The target is a DinB family protein from Planctomycetota.

Target sequence: MDPYQALVQEFDQEMANTRTVLARIPEDKLDWKVHPKSNTLRWVGSHLASIPQWVDLAFRTDSLDVAPVGGEPYKNPEAESVAAMLRIFDQNVETARGILSSVKADEFWKPWSLLRGGTVLFTMPRWQVVRTFVINHTIHHRGHLCVYLRLLDVPVPGMYGPSADDPG

Starting minibinder: SLEFIERQLEQLARTIDRFAPGDPELRRRYGEIFAEFDEAARAARDDDARLFAILTGIGPAANLLMDHLGIEI

Backbone model:
Amino acid sequence: MDPYQALVQEFDQEMANTRTVLARIPEDKLDWKVHPKSNTLRWVGSHLASIPQWVDLAFRTDSLDVAPVGGEPYKNPEAESVAAMLRIFDQNVETARGILSSVKADEFWKPWSLLRGGTVLFTMPRWQVVRTFVINHTIHHRGHLCVYLRLLDVPVPGMYGPSADDPG
Amino acid sequence: SLEFIERQLEQLARTIDRFAPGDPELRRRYGEIFAEFDEAARAARDDDARLFAILTGIGPAANLLMDHLGIEI
Repeated sequence: MDPYQALVQEFDQEMANTRTVLARIPEDKLDWKVHPKSNTLRWVGSHLASIPQWVDLAFRTDSLDVAPVGGEPYKNPEAESVAAMLRIFDQNVETARGILSSVKADEFWKPWSLLRGGTVLFTMPRWQVVRTFVINHTIHHRGHLCVYLRLLDVPVPGMYGPSADDPG
Repeated sequence: SLEFIERQLEQLARTIDRFAPGDPELRRRYGEIFAEFDEAARAARDDDARLFAILTGIGPAANLLMDHLGIEI
């Protein structure tokens, strides 16, 4: 199997898994925090919904400056509702998947850079942007969301095997 | 290429030192990431295995820097 096709298949699987967890977020708990220093449930869900747009950034730009001199800082949206989170997520996934199905193998190795105030923080191949900042970041934050759902007594879906609430 | 990826890892290390001087926890966590991939890279039997080992470290190190700087993506 082409390693980039394996990455795209993993993207599809992980986005499908993420959608099932986002759909479980209780609307009346969006401002809930597990700890005063933690992010809200709204933030975690909104962040998960935003992550797939990084595929667009990785393949349609050469860089992103998150705090450009004289420009607007990069800012993730915060959704007003779970329905809005799902709409944002679905739109971002659809766009990302269209890009991933059209990109040629050599595009996956082109460099991409993250900057802050004009300073390059790092540069990496575009497939690694997808690996690290899309797939791994989704799994990381989704893990937190699943714990929060458990603490709120919301059923947690089975994703890689059974859970206490879902035999698989 | 391996040479390109090695240069990006070195740049990332310098960036971490630049943005977090005197932060012992950031330096400790970076040191743990570096030690793990460096061990794998030294044990690598060819350039492809070495490239994979280095790439395994770049992602976590970039995430560590972004987390320290409060950058959310």

Every structure here is a computed model, and every effect on binding is a prediction rather than a measurement.

## Variant 1: positions 62 and 66

With A62->S and M66->E, predicted binding is weaker than for the starting design, our first reference. Both sit in the binder's helix 3, where A62 rests against the target's F122 and M66 against its L114, F122 and F133. The variant has no reliable pose, but polar and charged groups probably suit this hydrophobic patch poorly.

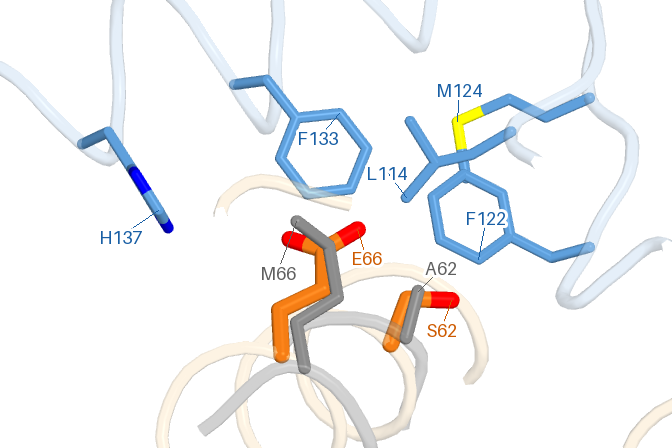
M66->E and A62->S laid onto the earlier design's pose near L114, F122 and F133, with old side chains gray, new ones orange and target residues blue. Throughout, dashed lines are the polar contacts of just the one model drawn; the text follows the consensus of the predictions, so the two can differ.

## Variant 2: positions 4, 5 and 69

F4->L, I5->L and L69->V together lower predicted affinity. In the reference, F4 only grazes the target, its helix 1 neighbor I5 meets the target's P125, and L69 lies against the target's R116 and L121. The mutations preserve hydrophobicity, so shape may matter, though the model cannot place this variant with confidence.

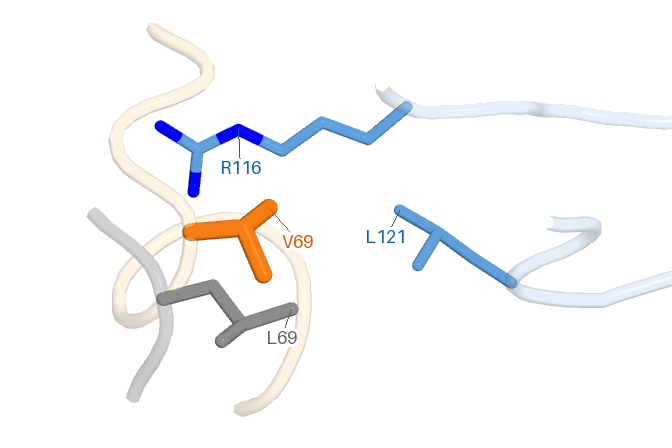
L69->V beside the target's R116 and L121.

## Variant 3: positions 4, 66 and 69

Predicted binding is weaker for F4->N, M66->L and L69->A. Leucine branches where methionine is slender and flexible, and alanine removes most of the side chain that reached the target's R116 and L121. Either could loosen the packing, but the pose is too uncertain to say.

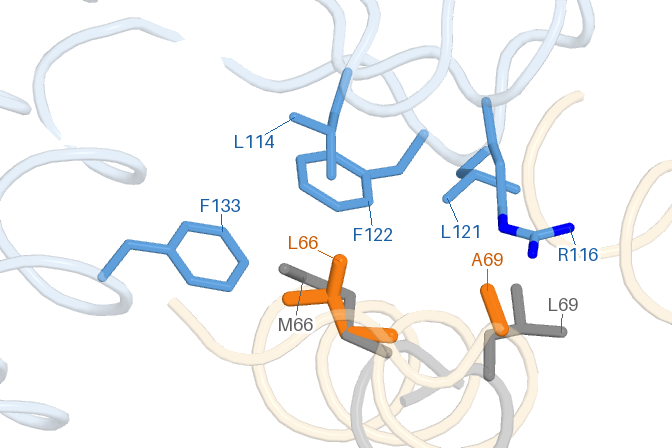
M66->L and L69->A with the target's L114, R116, L121, F122 and F133.

## Variant 4: positions 1 and 63

S1->M and N63->H make predicted binding much stronger, and this variant becomes the reference. S1 had no steady contact, whereas M1 settles against the target's W109. In helix 3, N63 hydrogen-bonded to the target's H137, while the H63 ring packs against both H137 and F133. Added packing on aromatic rings is a plausible explanation, though the credit cannot be divided.

Helix 1 also adjusts: F4 replaces I5 against the target's P125, and Q8 forms hydrogen bonds to the target's Q128 and T123 backbone.

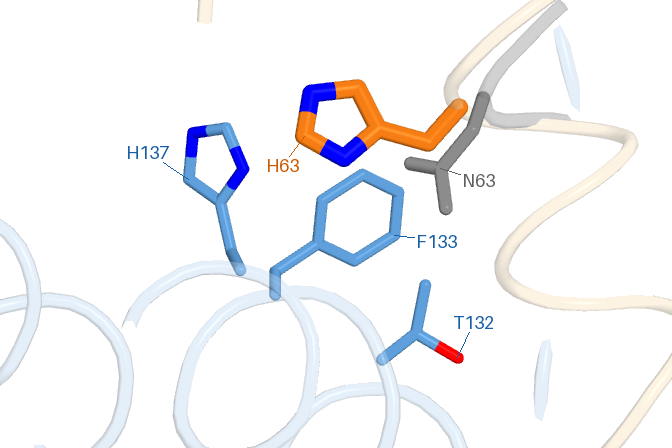
N63->H next to the target's T132, F133 and H137.

## Variant 5: positions 58 and 66

Combining I58->N with M66->V gives much lower predicted affinity. In the reference, I58 only brushes the target's Q128, while M66 lies on its L121 and F122. No trustworthy pose emerges. Valine may be too short for that patch, and both new residues are less comfortable in a helix.

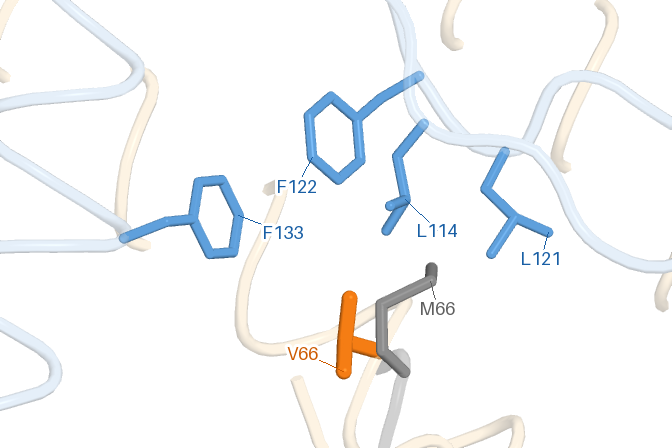
M66->V among the target's L114, L121, F122 and F133.

## Variant 6: positions 60 and 72

P60->G and E72->D leave predicted binding about the same, so the reference stays. Proline and glycine at 60 both just skim the target's T132. In the binder's tail, E72 packs against and hydrogen-bonds to the target's W43. The shorter D72 instead makes a backbone hydrogen bond with the target's N76, suggesting that the W43 contact is replaceable.

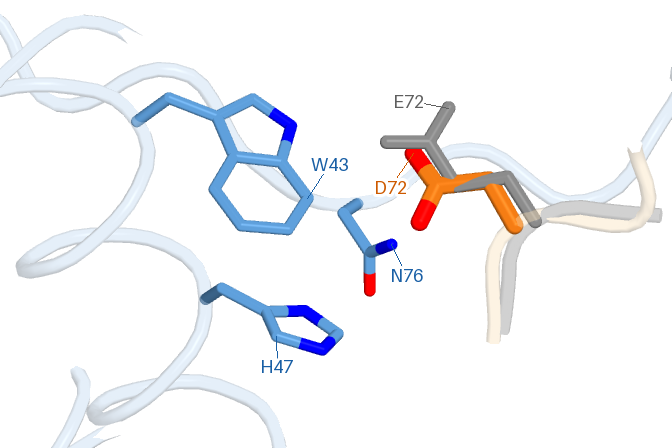
E72->D near the target's W43, H47 and N76.

## Variant 7: positions 59 and 63

Predicted affinity falls sharply with G59->T and H63->W. G59 sits close to the target's M124, Q128 and T132, and H63 already packs on its F133 and H137. Enlarging both may crowd this face of helix 3, although there is no dependable pose to confirm it.

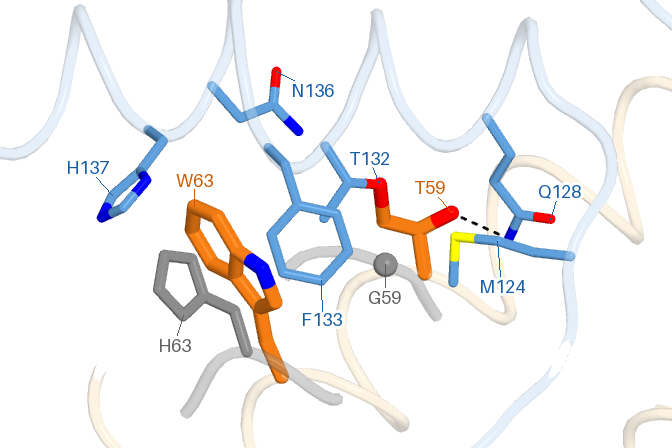
H63->W and G59->T with the target's Q128, T132, F133 and H137.

## Variant 8: positions 59 and 60

For G59->H and P60->Y, predicted binding is much weaker. H59 reaches the target's F122, T132 and F133 and hydrogen-bonds to T132, while Y60 finds no steady partner. Helix 1 gains some contacts, but the binder's T15 and F19 lose interactions with the target's L121, and its T56 leaves the target's R131. A side chain at 59 may win local contacts by shifting the binder out of its better fit.

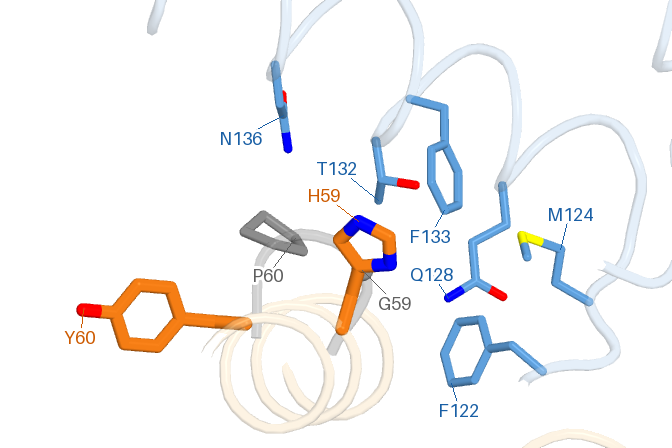
G59->H and P60->Y near the target's F122, T132, F133 and N136.

## Variant 9: positions 55 and 60

The pair L55->Q and P60->S lowers predicted affinity greatly and yields no convincing pose. In the reference, L55 in helix 3 nestles against the target's W109, W127 and Q128. Since position 60 has little contact and tolerated glycine, the likelier cause is a polar amide replacing leucine beside the tryptophans.

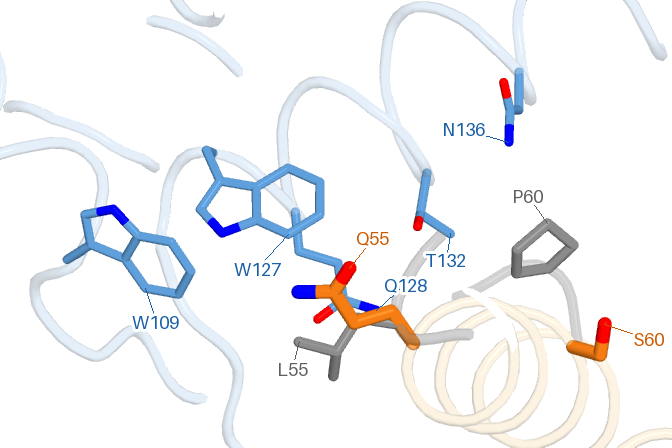
L55->Q and P60->S with the target's W109, W127, Q128 and T132.

## Variant 10: positions 60 and 66

P60->K with M66->F makes predicted binding much weaker. The model finds no clear placement, but a rigid ring may not fit against the target's L121 and F122 as methionine does. Glutamate, leucine, valine and phenylalanine at 66 have all appeared in variants with lower predicted affinity, though always alongside other mutations.

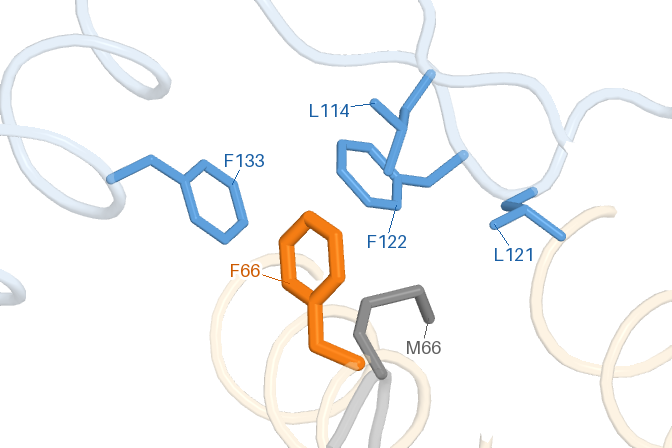
M66->F facing the target's L114, L121, F122 and F133.

## Variant 11: positions 19 and 72

Predicted affinity is essentially unchanged by F19->M and E72->A, and neither is kept. In helix 1, M19 retains phenylalanine's packing on the target's R116 and L121 but drops T119. A72 gives up the target's W43 and only grazes its Y74. The binder's Q11 gains a hydrogen bond to the target's T123, which may offset these losses.

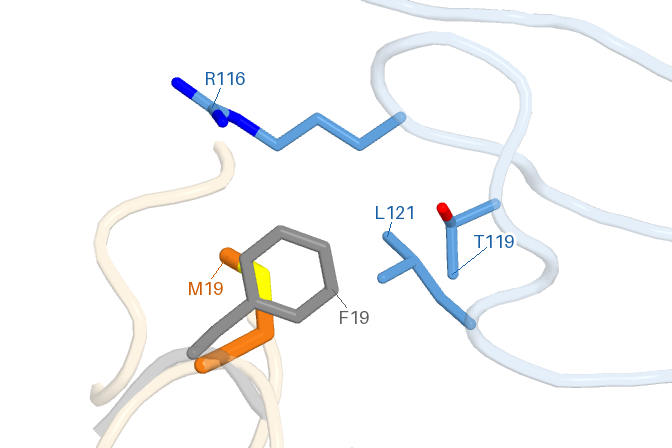
F19->M beside the target's R116, T119 and L121.

## Variant 12: positions 56 and 72

T56->V and E72->R raise predicted affinity, giving a new reference. Valine swaps threonine's hydroxyl for a methyl, keeping helix 3 against the target's R131 and adding packing on its W127. The long R72 still lies on the target's W43, but hydrogen-bonds to its N39 instead and makes a backbone hydrogen bond with its N76. The binder's I73 also picks up the target's Y74. Either mutation could be responsible.

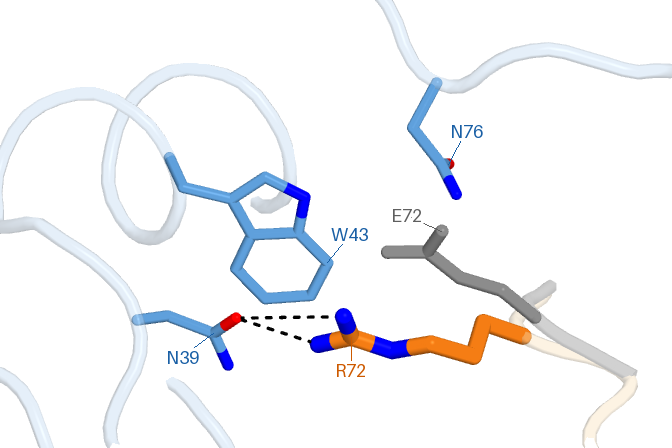
R72, from E72->R, with the target's N39, W43 and N76.

## Variant 13: positions 4, 52 and 64

With F4->I, F52->Y and L64->D, predicted binding is stronger, and the reference now carries all three. I4 keeps the target's W109 but loses P125. Y52, in helix 3, keeps the target's W127 but loses P3 and W109. Position 64 has no steady contact before or after.

These contacts do not explain the gain. It may come from helix 1, where Q11 leaves the target's V120 to hydrogen-bond with its T123, and L12 now packs on its F122.

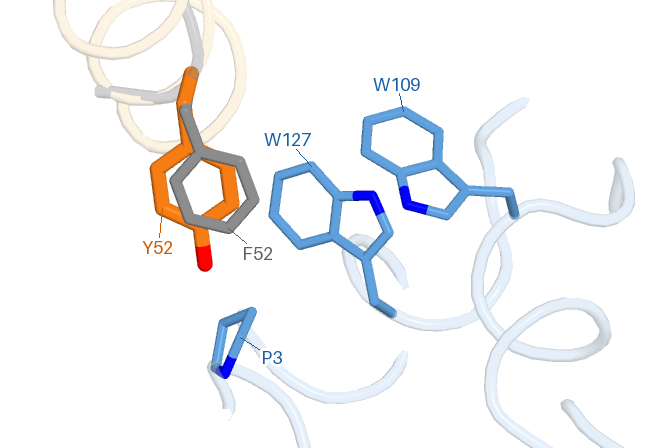
F52->Y near the target's P3, W109 and W127.

## Variant 14: positions 11 and 69

Q11->N and L69->N produce much lower predicted affinity. Q11 packs along the target's F122 and T123 and hydrogen-bonds to both the backbone and side chain of T123, while L69 now only brushes its R116. The variant's pose is unresolved, but asparagine, one carbon shorter than glutamine, may fail to reach that strand.

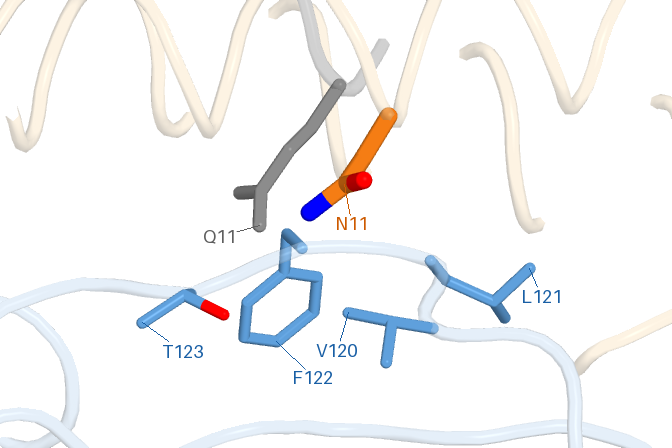
Q11->N along the target's V120, L121, F122 and T123.

## Variant 15: positions 59 and 69

Predicted binding is much weaker with G59->T and L69->Y. T59 hydrogen-bonds to the target's Q128 and packs on its T132 and F133, while Y69, like leucine, only skims its R116. These contacts do not account for the drop. Still, every variant with a side chain at 59 has fared far worse, which suggests that helix 3 needs glycine's close approach.

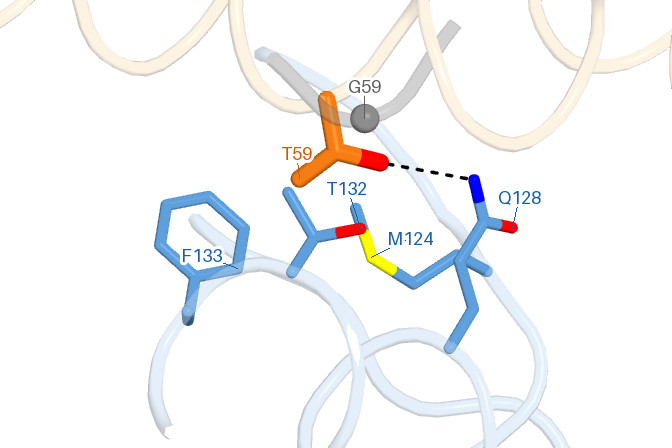
G59->T among the target's M124, Q128, T132 and F133.

## Variant 16: positions 19 and 52

F19->W and Y52->P make little difference to predicted affinity, and the reference holds. W19 stays on the target's R116 but loses T119 and L121, and P52 keeps only a light touch on its W127. Both positions appear forgiving.

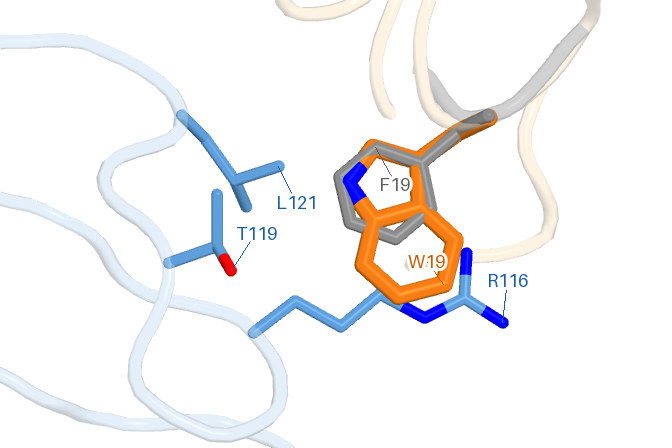
F19->W next to the target's R116, T119 and L121.

## Variant 17: positions 19 and 55

Predicted binding stays level with F19->W and L55->M, so neither is carried forward. W19 again packs only on the target's R116. M55 preserves leucine's contacts with the target's W127 and Q128 and extends to its W109 and P125. Unlike glutamine, methionine keeps this site hydrophobic, which probably explains why it is tolerated.

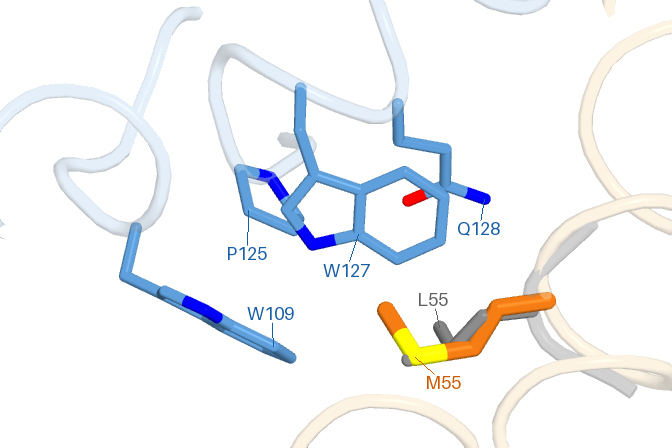
L55->M with the target's W109, P125, W127 and Q128.

## What this target wants

The best design is variant 13, with much stronger predicted binding than the start and a confidently modeled interface. It carries S1->M, F4->I, F52->Y, T56->V, N63->H, L64->D and E72->R.

Final sequence: MLEIIERQLEQLARTIDRFAPGDPELRRRYGEIFAEFDEAARAARDDDARLYAILVGIGPAAHDLMDHLGIRI

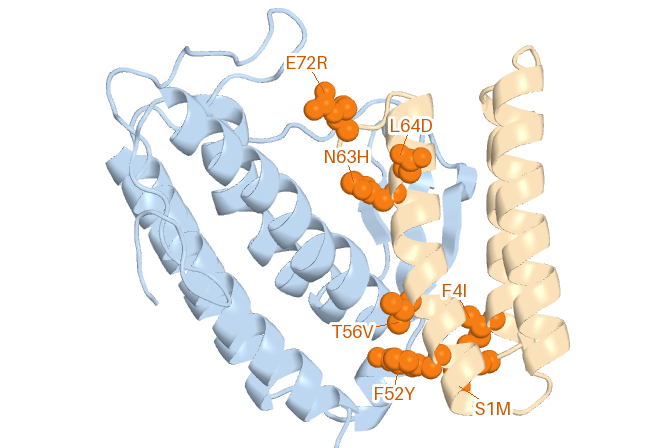
The final complex, with the target pale blue, the binder pale orange and side chains that differ from the start as orange spheres.

The predictions favor a closely fitted, mostly hydrophobic helix 3. That means leucine or methionine at 55 and valine at 56 against the target's W127, glycine at 59, histidine at 63 against its F133 and H137, and methionine at 66 on its L114, L121 and F122.

On helix 1, they favor hydrogen bonds from Q8, Q11 and T15 to the target's strand from L121 to T123, with nonpolar M1 and I4 on the target's W109. In the tail, I71 and I73 supply hydrophobic packing, with I73 meeting the target's W54, Y74, L114 and F133. Arginine at 72 came with a predicted gain, but that position tolerates other residues, as do 19 and 52.

The models argue against a side chain at 59, polar residues at 55 or 62, tryptophan at 63, a shortened Q11, and replacing M66 or L69. Because mutations always came in groups, these preferences are inferences, best supported where the pattern repeats, at 59, 66 and 69.